Nanobody side chains on a restriction endonuclease: notes on a series of substitutions

Target, a restriction endonuclease from Clostridium estertheticum: MTGIEFEIFIEKLFQCLGYTTVITKASGDQGVDLIIVKNNYKIGVQAKCYSNKVSNSAIQEVVAGRKYYKCDKVMVVTNNFFTKSAVELAKVNDVTLWNRETLNKKIKEIF
Starting binder, a nanobody (VHH), with residues numbered sequentially along the chain: EVQLVESGGGLVQAGGSLRLSCVASGIIYSDDLMAWYRQPPGNERDWVATIMFSFTYYADSVKGRFTVSRDNAKNTLYLQMNSLEPEDTATYYCWDYKRKIWGQGTLVTVSS

Every structure described here, and every verdict on binding, was computed; nothing was measured.

1. On the matter of W95Y, predicted binding suffered, and the parent (the best design so far) was kept. W95 sits in CDR3, where it lay against F111, the target's last residue. With Y95 the model found no placement it could trust, so there are no new contacts to read. Tyrosine keeps an aromatic ring but adds a polar hydroxyl, which perhaps suits this greasy contact less well.

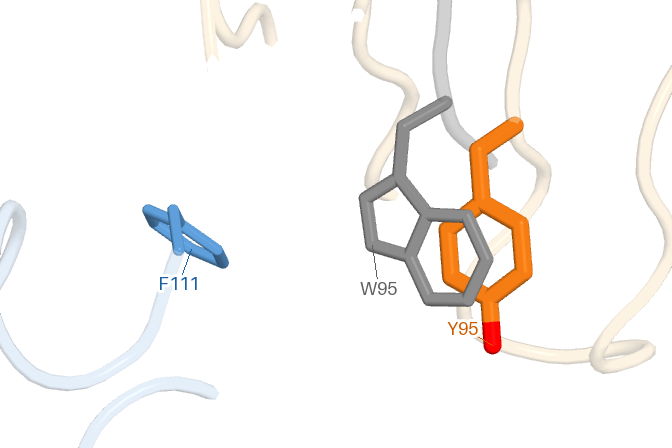
Close-up of W95Y beside the target's F111, with the old side chain in gray, the new one in orange and the target in blue. In every panel, a dashed line is a polar contact in that particular model; the text goes by what most predictions agree on, which may be fewer bonds.

2. The W95V mutant's grip on the target was predicted to be tighter than before, and it became the new parent. V95 still touched the target's F111. Around it, the binder's L33, W47 and T50 let go of F111 while framework residue W102 took hold of it. A compact, nonpolar side chain probably suits this spot, though the reshuffled neighbours may have contributed.

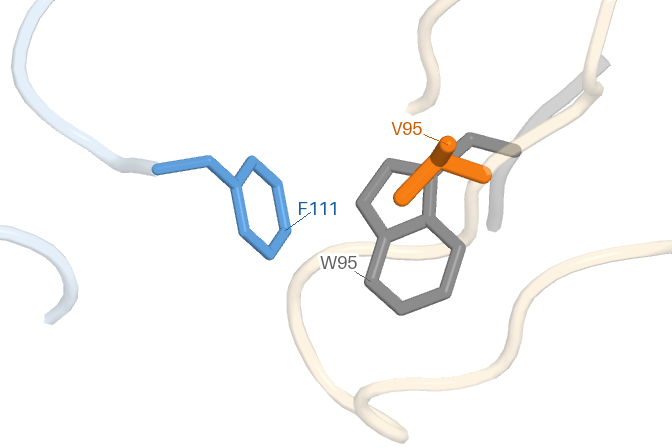
Close-up of W95V beside the target's F111.

3. Predicted affinity class for F55L: severely compromised, so the parent stayed. F55, in CDR2, had rested against the target's F6. The model gave no dependable position for L55. Leucine is nonpolar too, but it is smaller and has no ring, and the likely reading is that this site needs the aromatic.

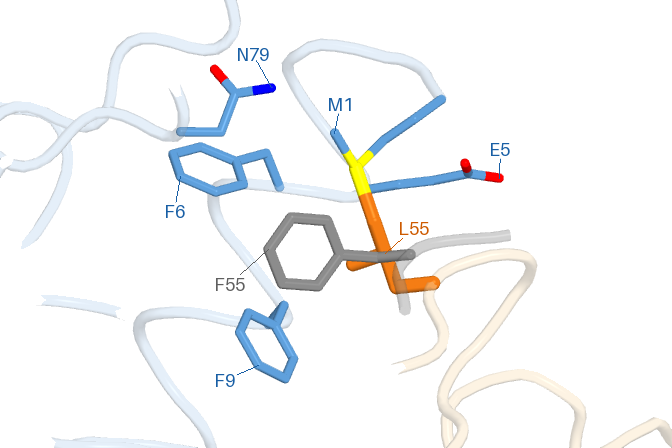
Close-up of F55L with the target's M1, E5, F6, F9 and N79.

4. The D31Y/Y57V/Y58H mutant, modelled in complex with the target, was seemingly a weaker binder, and it was set aside. In CDR1, D31 had held the target's K12 through a salt bridge and a backbone hydrogen bond; Y31 only grazed K12. In CDR2, Y57 had covered R100, L103, N104 and I107 on the target, whereas V57 reached I107 alone. Residue 58 stayed at the margin of N104 either way. Losing the negative charge opposite K12 probably hurt, but the three substitutions cannot be separated.

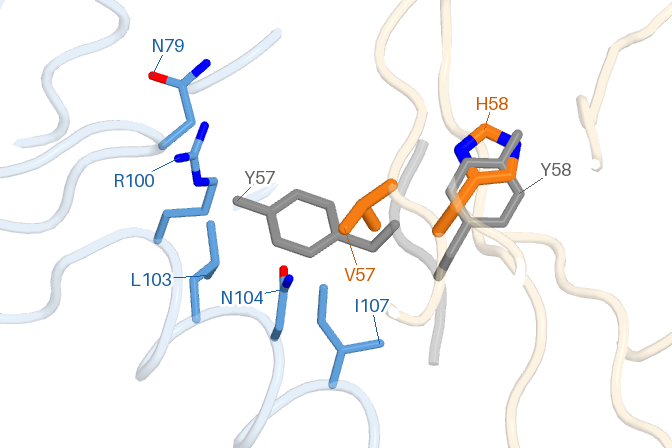
Close-up of Y57V and Y58H with the target's N79, R100, L103, N104 and I107.

5. Here is the call for F53M: predicted binding was sharply down, and the parent was retained. F53, in CDR2, had sat on the target's E5 and I8. Once methionine replaced it, the model no longer settled on a credible arrangement. Methionine is nonpolar but not aromatic, so the ring itself may matter here.

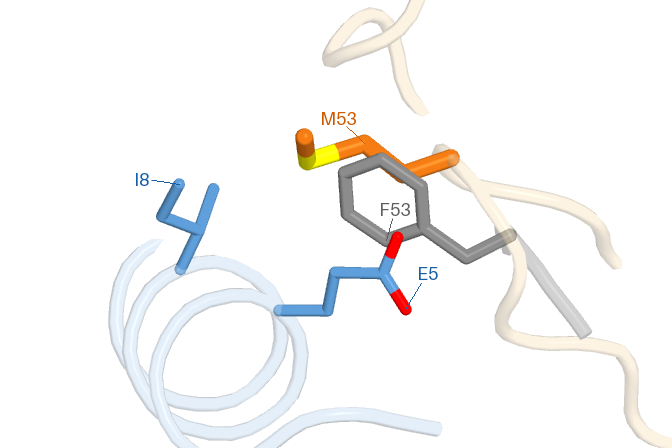
Close-up of F53M with the target's E5 and I8.

6. On the matter of Y57D, binding suffered badly by prediction, and the parent was unchanged. This substitution tested CDR2 position 57 alone. Y57 had lain across the target's R100, L103, N104 and I107; with D57 the modelled complex was not reliable. Aspartate might have been expected to like R100, but a small charged side chain is presumably a poor replacement for a ring beside L103 and I107.

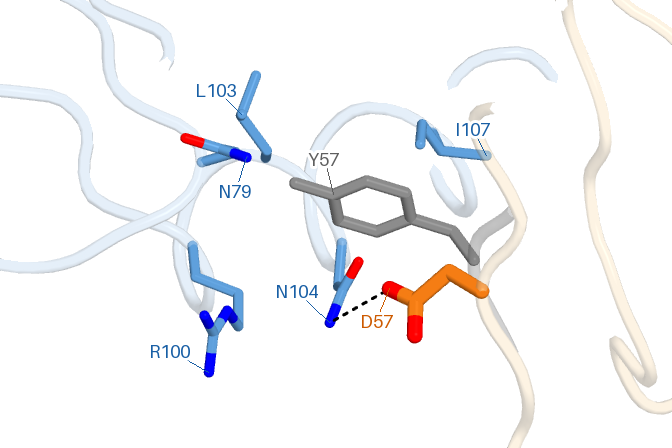
Close-up of Y57D with the target's N79, R100, L103, N104 and I107.

7. The M52I mutant's grip on the target was predicted to be tighter than before, and I52 was carried forward in the new parent. M52, in CDR2, had touched the target's I8, F9 and K12, while I52 kept only F9. The narrower contact does not explain the gain. At most, it suggests that a shorter nonpolar side chain against F9 is enough.

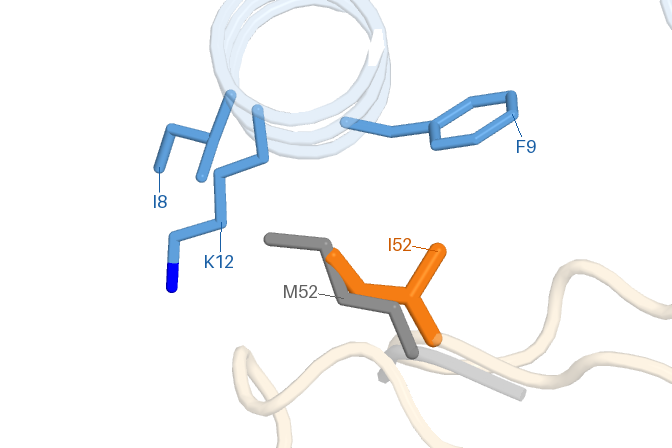
Close-up of M52I with the target's I8, F9 and K12.

8. Predicted affinity class for L33W: heavily compromised, and the parent stood. L33, in CDR1, had met only the target's F9. W33 spread over F9, K12, L13, C16, I107 and I110, which looks like an advance on paper. The one recorded loss was the contact between the binder's W102 and the target's F111. That hardly accounts for so large a drop, although the bulk of tryptophan may have strained its surroundings.

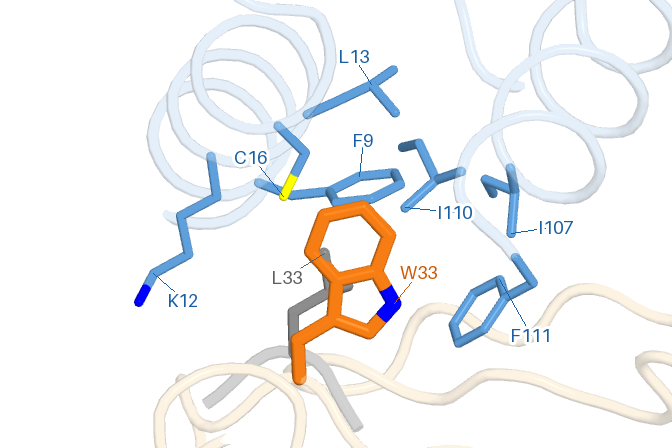
Close-up of L33W with the target's F9, K12, L13, C16, I107, I110 and F111.

9. The L33W/F55L/Y57F mutant, modelled in complex with the target, was seemingly a far weaker binder, and the parent was kept. W33 again covered much of the target's helical surface, and the binder's D46 formed a salt bridge with K108. Against that, D31 lost both its links to K12, L55 gave up E5 and C49, and F57 gave up the hydrogen bond that Y57 had made to N79. F55L had already failed alone, so it probably contributed here, but the blame cannot be divided.

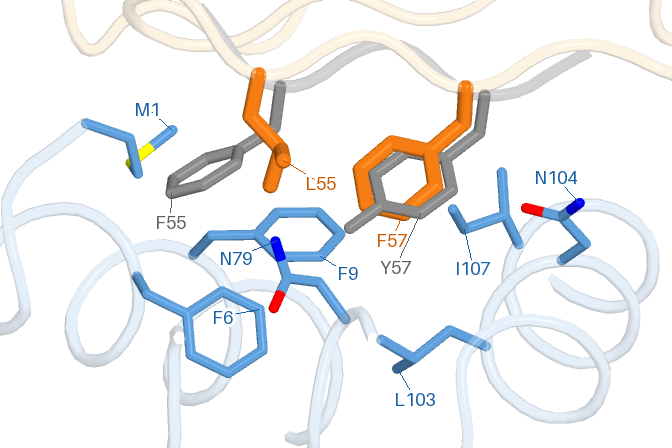
Close-up of Y57F and F55L with the target's M1, F6, F9, N79, L103, N104 and I107.

10. Here is the call for L33W/Y57F/Y97V: predicted binding was up, and all three substitutions entered the new parent. W33 made the same broad contact with the target's F9, K12, L13, C16, I107 and I110. F57 lost the hydrogen bond to N79 but stayed against F9, N79, L103 and I107. In CDR3, V97 kept F111 and released I110. The binder also gained a D46 salt bridge to K108 and a Y37 hydrogen bond to the backbone of I110. Perhaps the smaller V97 eased the fit of the bulky W33, but only the combination was tested.

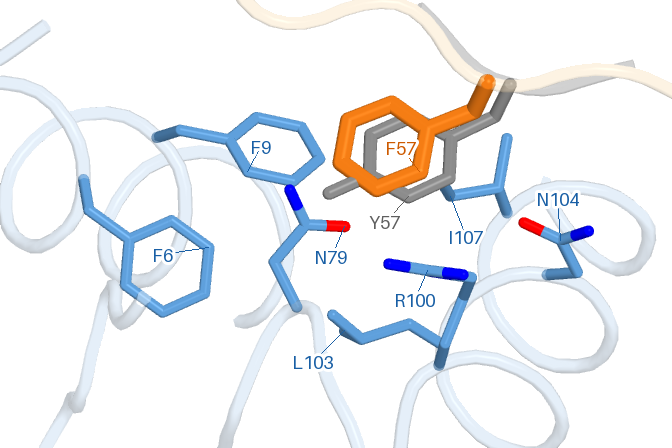
Close-up of Y57F with the target's F6, F9, N79, R100, L103, N104 and I107.

11. On the matter of F55T/F57G/K98A, binding suffered greatly by prediction, and the parent stayed. T55 kept the target's M1 but lost E5, F6 and C49. G57 had no lasting contact, and A98, in CDR3, lost K98's hydrogen bond to Q15. The whole binder shifted, breaking the salt bridges from D31 to K12 and from D46 to K108. Removing two rings at once probably loosened the CDR2 anchor, though K98A may share the blame.

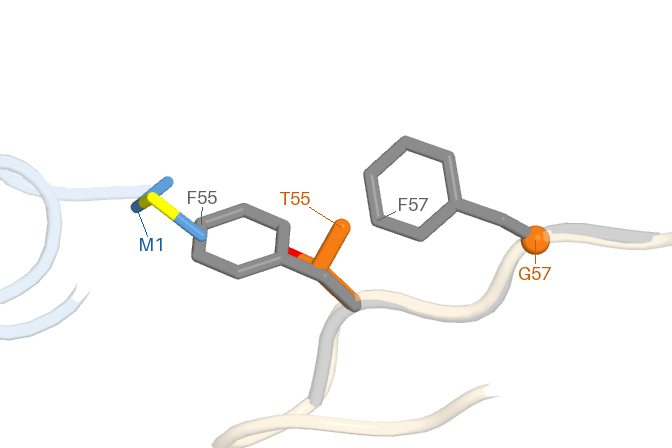
Close-up of F55T and F57G near the target's M1, with the old binder laid onto the new pose.

12. The D31N/F53L/F57I mutant's grip on the target was predicted to be much looser than before, and it was not adopted. N31 only skimmed the target's K12, L53 kept E5 but not I8, and I57 kept L103 and I107 but not F9 or N79. A new hydrogen bond from the binder's S54 to E5 did not make up the difference. Asparagine has no charge with which to hold K12, a plausible part of the loss, but the three effects remain entangled.

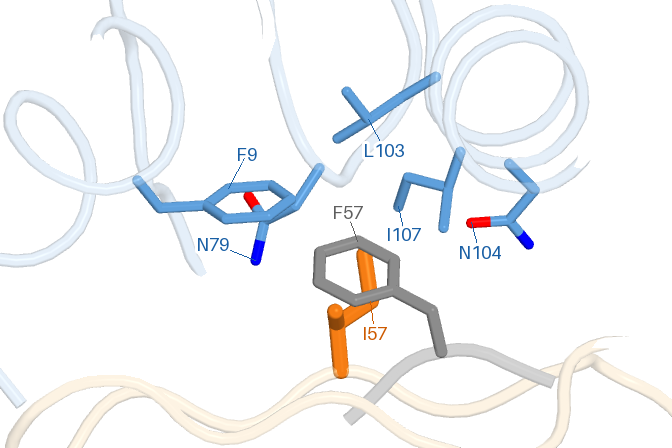
Close-up of F57I with the target's F9, N79, L103, N104 and I107.

13. Predicted affinity class for S30D/W33L/I52L: profoundly compromised, with the parent unchanged. Residue 30 touched nothing on the target before or after. L33 gave up W33's wide footprint for F111 alone, while L52 held F9 and added K12. The salt bridges from D31 to K12 and from D46 to K108 also vanished. The smaller side chain at 33 is a reasonable suspect, not a proven one.

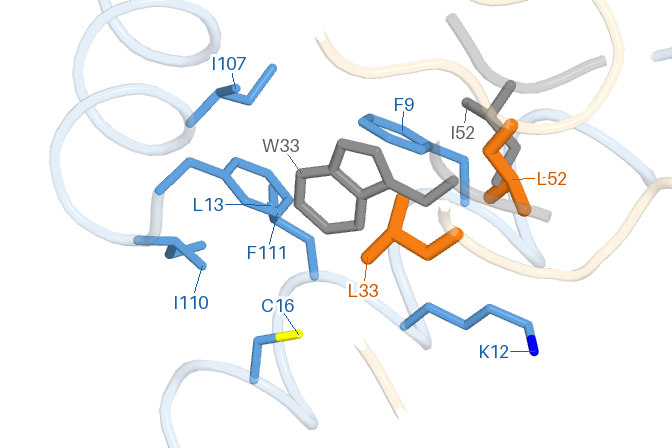
Close-up of W33L and I52L with the target's F9, K12, L13, C16, I107, I110 and F111.

14. The D31F/F53Y/F55L mutant, modelled in complex with the target, was seemingly a much weaker binder, and the parent was retained. F31 found no stable partner where D31 had held K12. Y53 stayed on E5 but exchanged I8 for M1, and L55 lost E5 and C49. Swapping an acid for a greasy ring opposite a lysine probably cost binding, yet the CDR2 changes could have done so too.

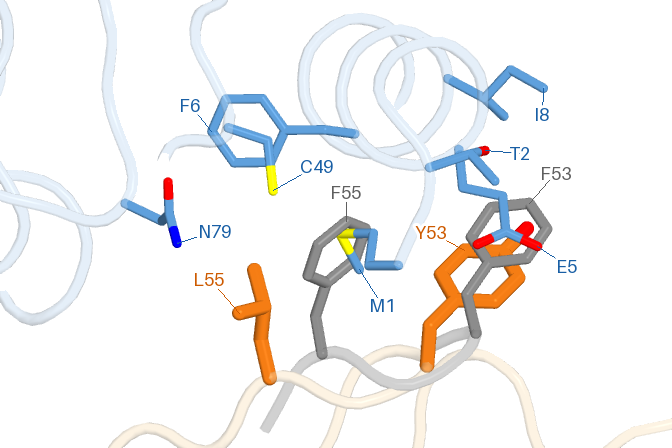
Close-up of F55L and F53Y with the target's M1, T2, E5, F6, I8, C49 and N79.

15. Here is the call for W33L/F57D/V97Y: predicted binding was steeply down, and the parent stood. None of the three new side chains could be placed with confidence, so only the old contacts are informative: W33 and F57 on the target's helices, V97 on F111. D57 puts a charge where a nonpolar ring had been, a likely handicap given the result of Y57D alone.

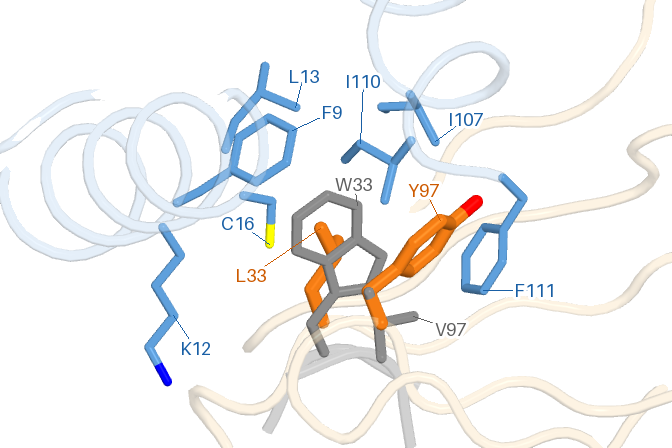
Close-up of W33L and V97Y with the target's F9, K12, L13, C16, I107, I110 and F111.

16. On the matter of W33L/F57Y/V97K, binding suffered severely by prediction, and nothing was carried forward. K97 stayed on the target's F111 and made a hydrogen bond to the backbone of I110. However, L33 reached only F9 and F111, Y57 lost N79 and L103, and the D46 salt bridge to K108 disappeared. The shrunken contact at 33 may weigh most, but this mutant cannot show it.

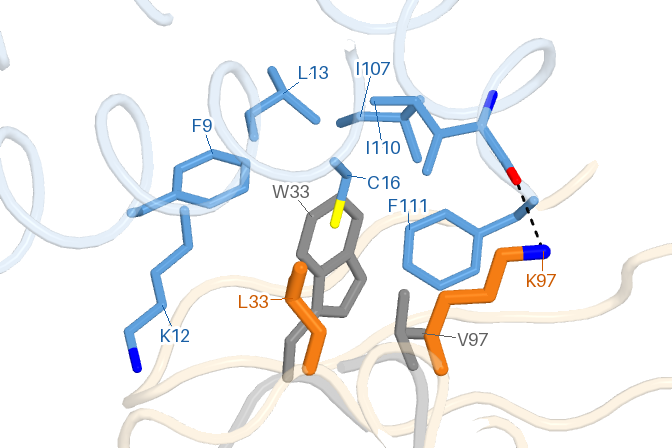
Close-up of W33L and V97K with the target's F9, K12, L13, C16, I107, I110 and F111.

17. The F55E mutant's grip on the target was predicted to be far looser than before, so F55 stayed in the parent. E55 kept M1 but abandoned the target's E5, F6 and C49. The likely reason is charge: glutamate is a poor match for F6 and is repelled by the acidic E5.

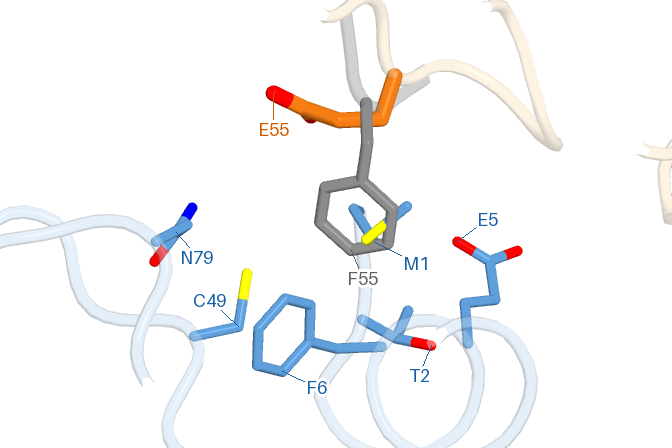
Close-up of F55E with the target's M1, T2, E5, F6, C49 and N79.

18. Predicted affinity class for K98R: essentially unaltered, and the parent kept its lysine. R98 stayed against the target's K12 and preserved the hydrogen bond to Q15. Both side chains are long and positively charged, which probably explains the tie.

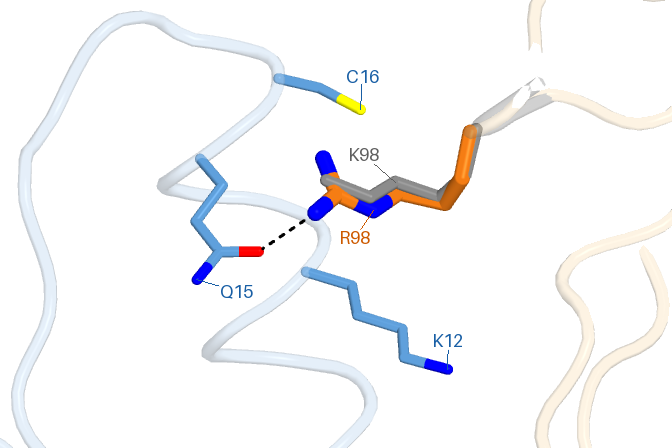
Close-up of K98R with the target's K12, Q15 and C16.

19. The W33Q mutant, modelled in complex with the target, was seemingly a far weaker binder, and W33 remained in the parent. W33 had covered F9, K12, L13, C16, I107 and I110; for Q33 the model offered no trustworthy pose. A polar side chain without a ring is presumably ill suited to this largely nonpolar patch.

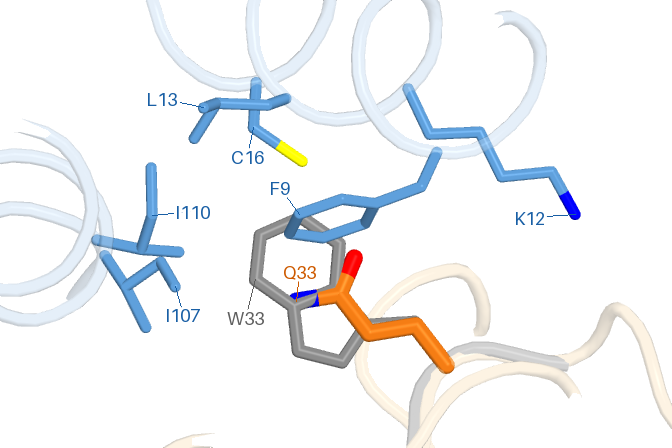
Close-up of W33Q with the target's F9, K12, L13, C16, I107 and I110, with the variant laid onto the earlier design's pose.

The overall best was the mutant from paragraph 10, which carries L33W, M52I, Y57F, W95V and Y97V and was predicted to bind far better than the starting design: EVQLVESGGGLVQAGGSLRLSCVASGIIYSDDWMAWYRQPPGNERDWVATIIFSFTFYADSVKGRFTVSRDNAKNTLYLQMNSLEPEDTATYYCVDVKRKIWGQGTLVTVSS

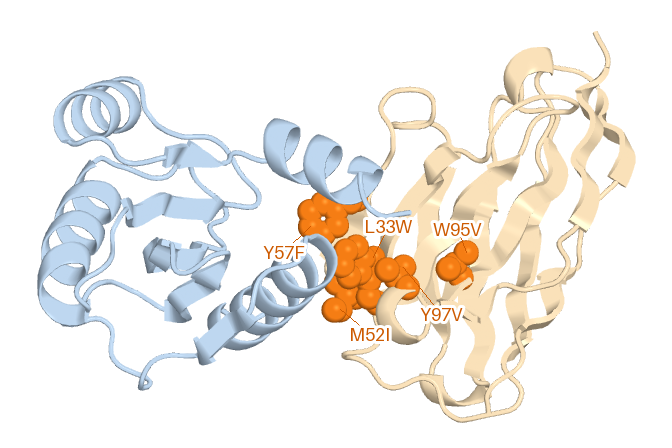
The whole final complex, with the target in pale blue, the binder in pale orange and the side chains that differ from the start as orange spheres.

What does this target want from a binder? The predictions favor a greasy, largely aromatic surface with a few well-placed charges. In CDR2, phenylalanine is favored at 53 and 55: F53M, F55L and F55E each failed alone. Position 57 favors an aromatic ring against F9, L103 and I107, and aspartate there should be avoided; whether F57 beats Y57 was never isolated. I52 was preferred to M52.

In CDR1, W33 suits the patch from F9 to I110, but context matters. It failed alone in an earlier parent and succeeded only alongside Y57F and Y97V, after which glutamine in its place was strongly disfavored. D31 is worth keeping opposite K12, although its replacements were always tested with other changes.

In CDR3, a small nonpolar V95 was favored against F111. V97 came only as part of a successful set, so its own value is uncertain. Position 98 accepts lysine or arginine near Q15. Above all, the predictions warn against judging by breadth of contact: L33W gained a great deal of it and still fared far worse.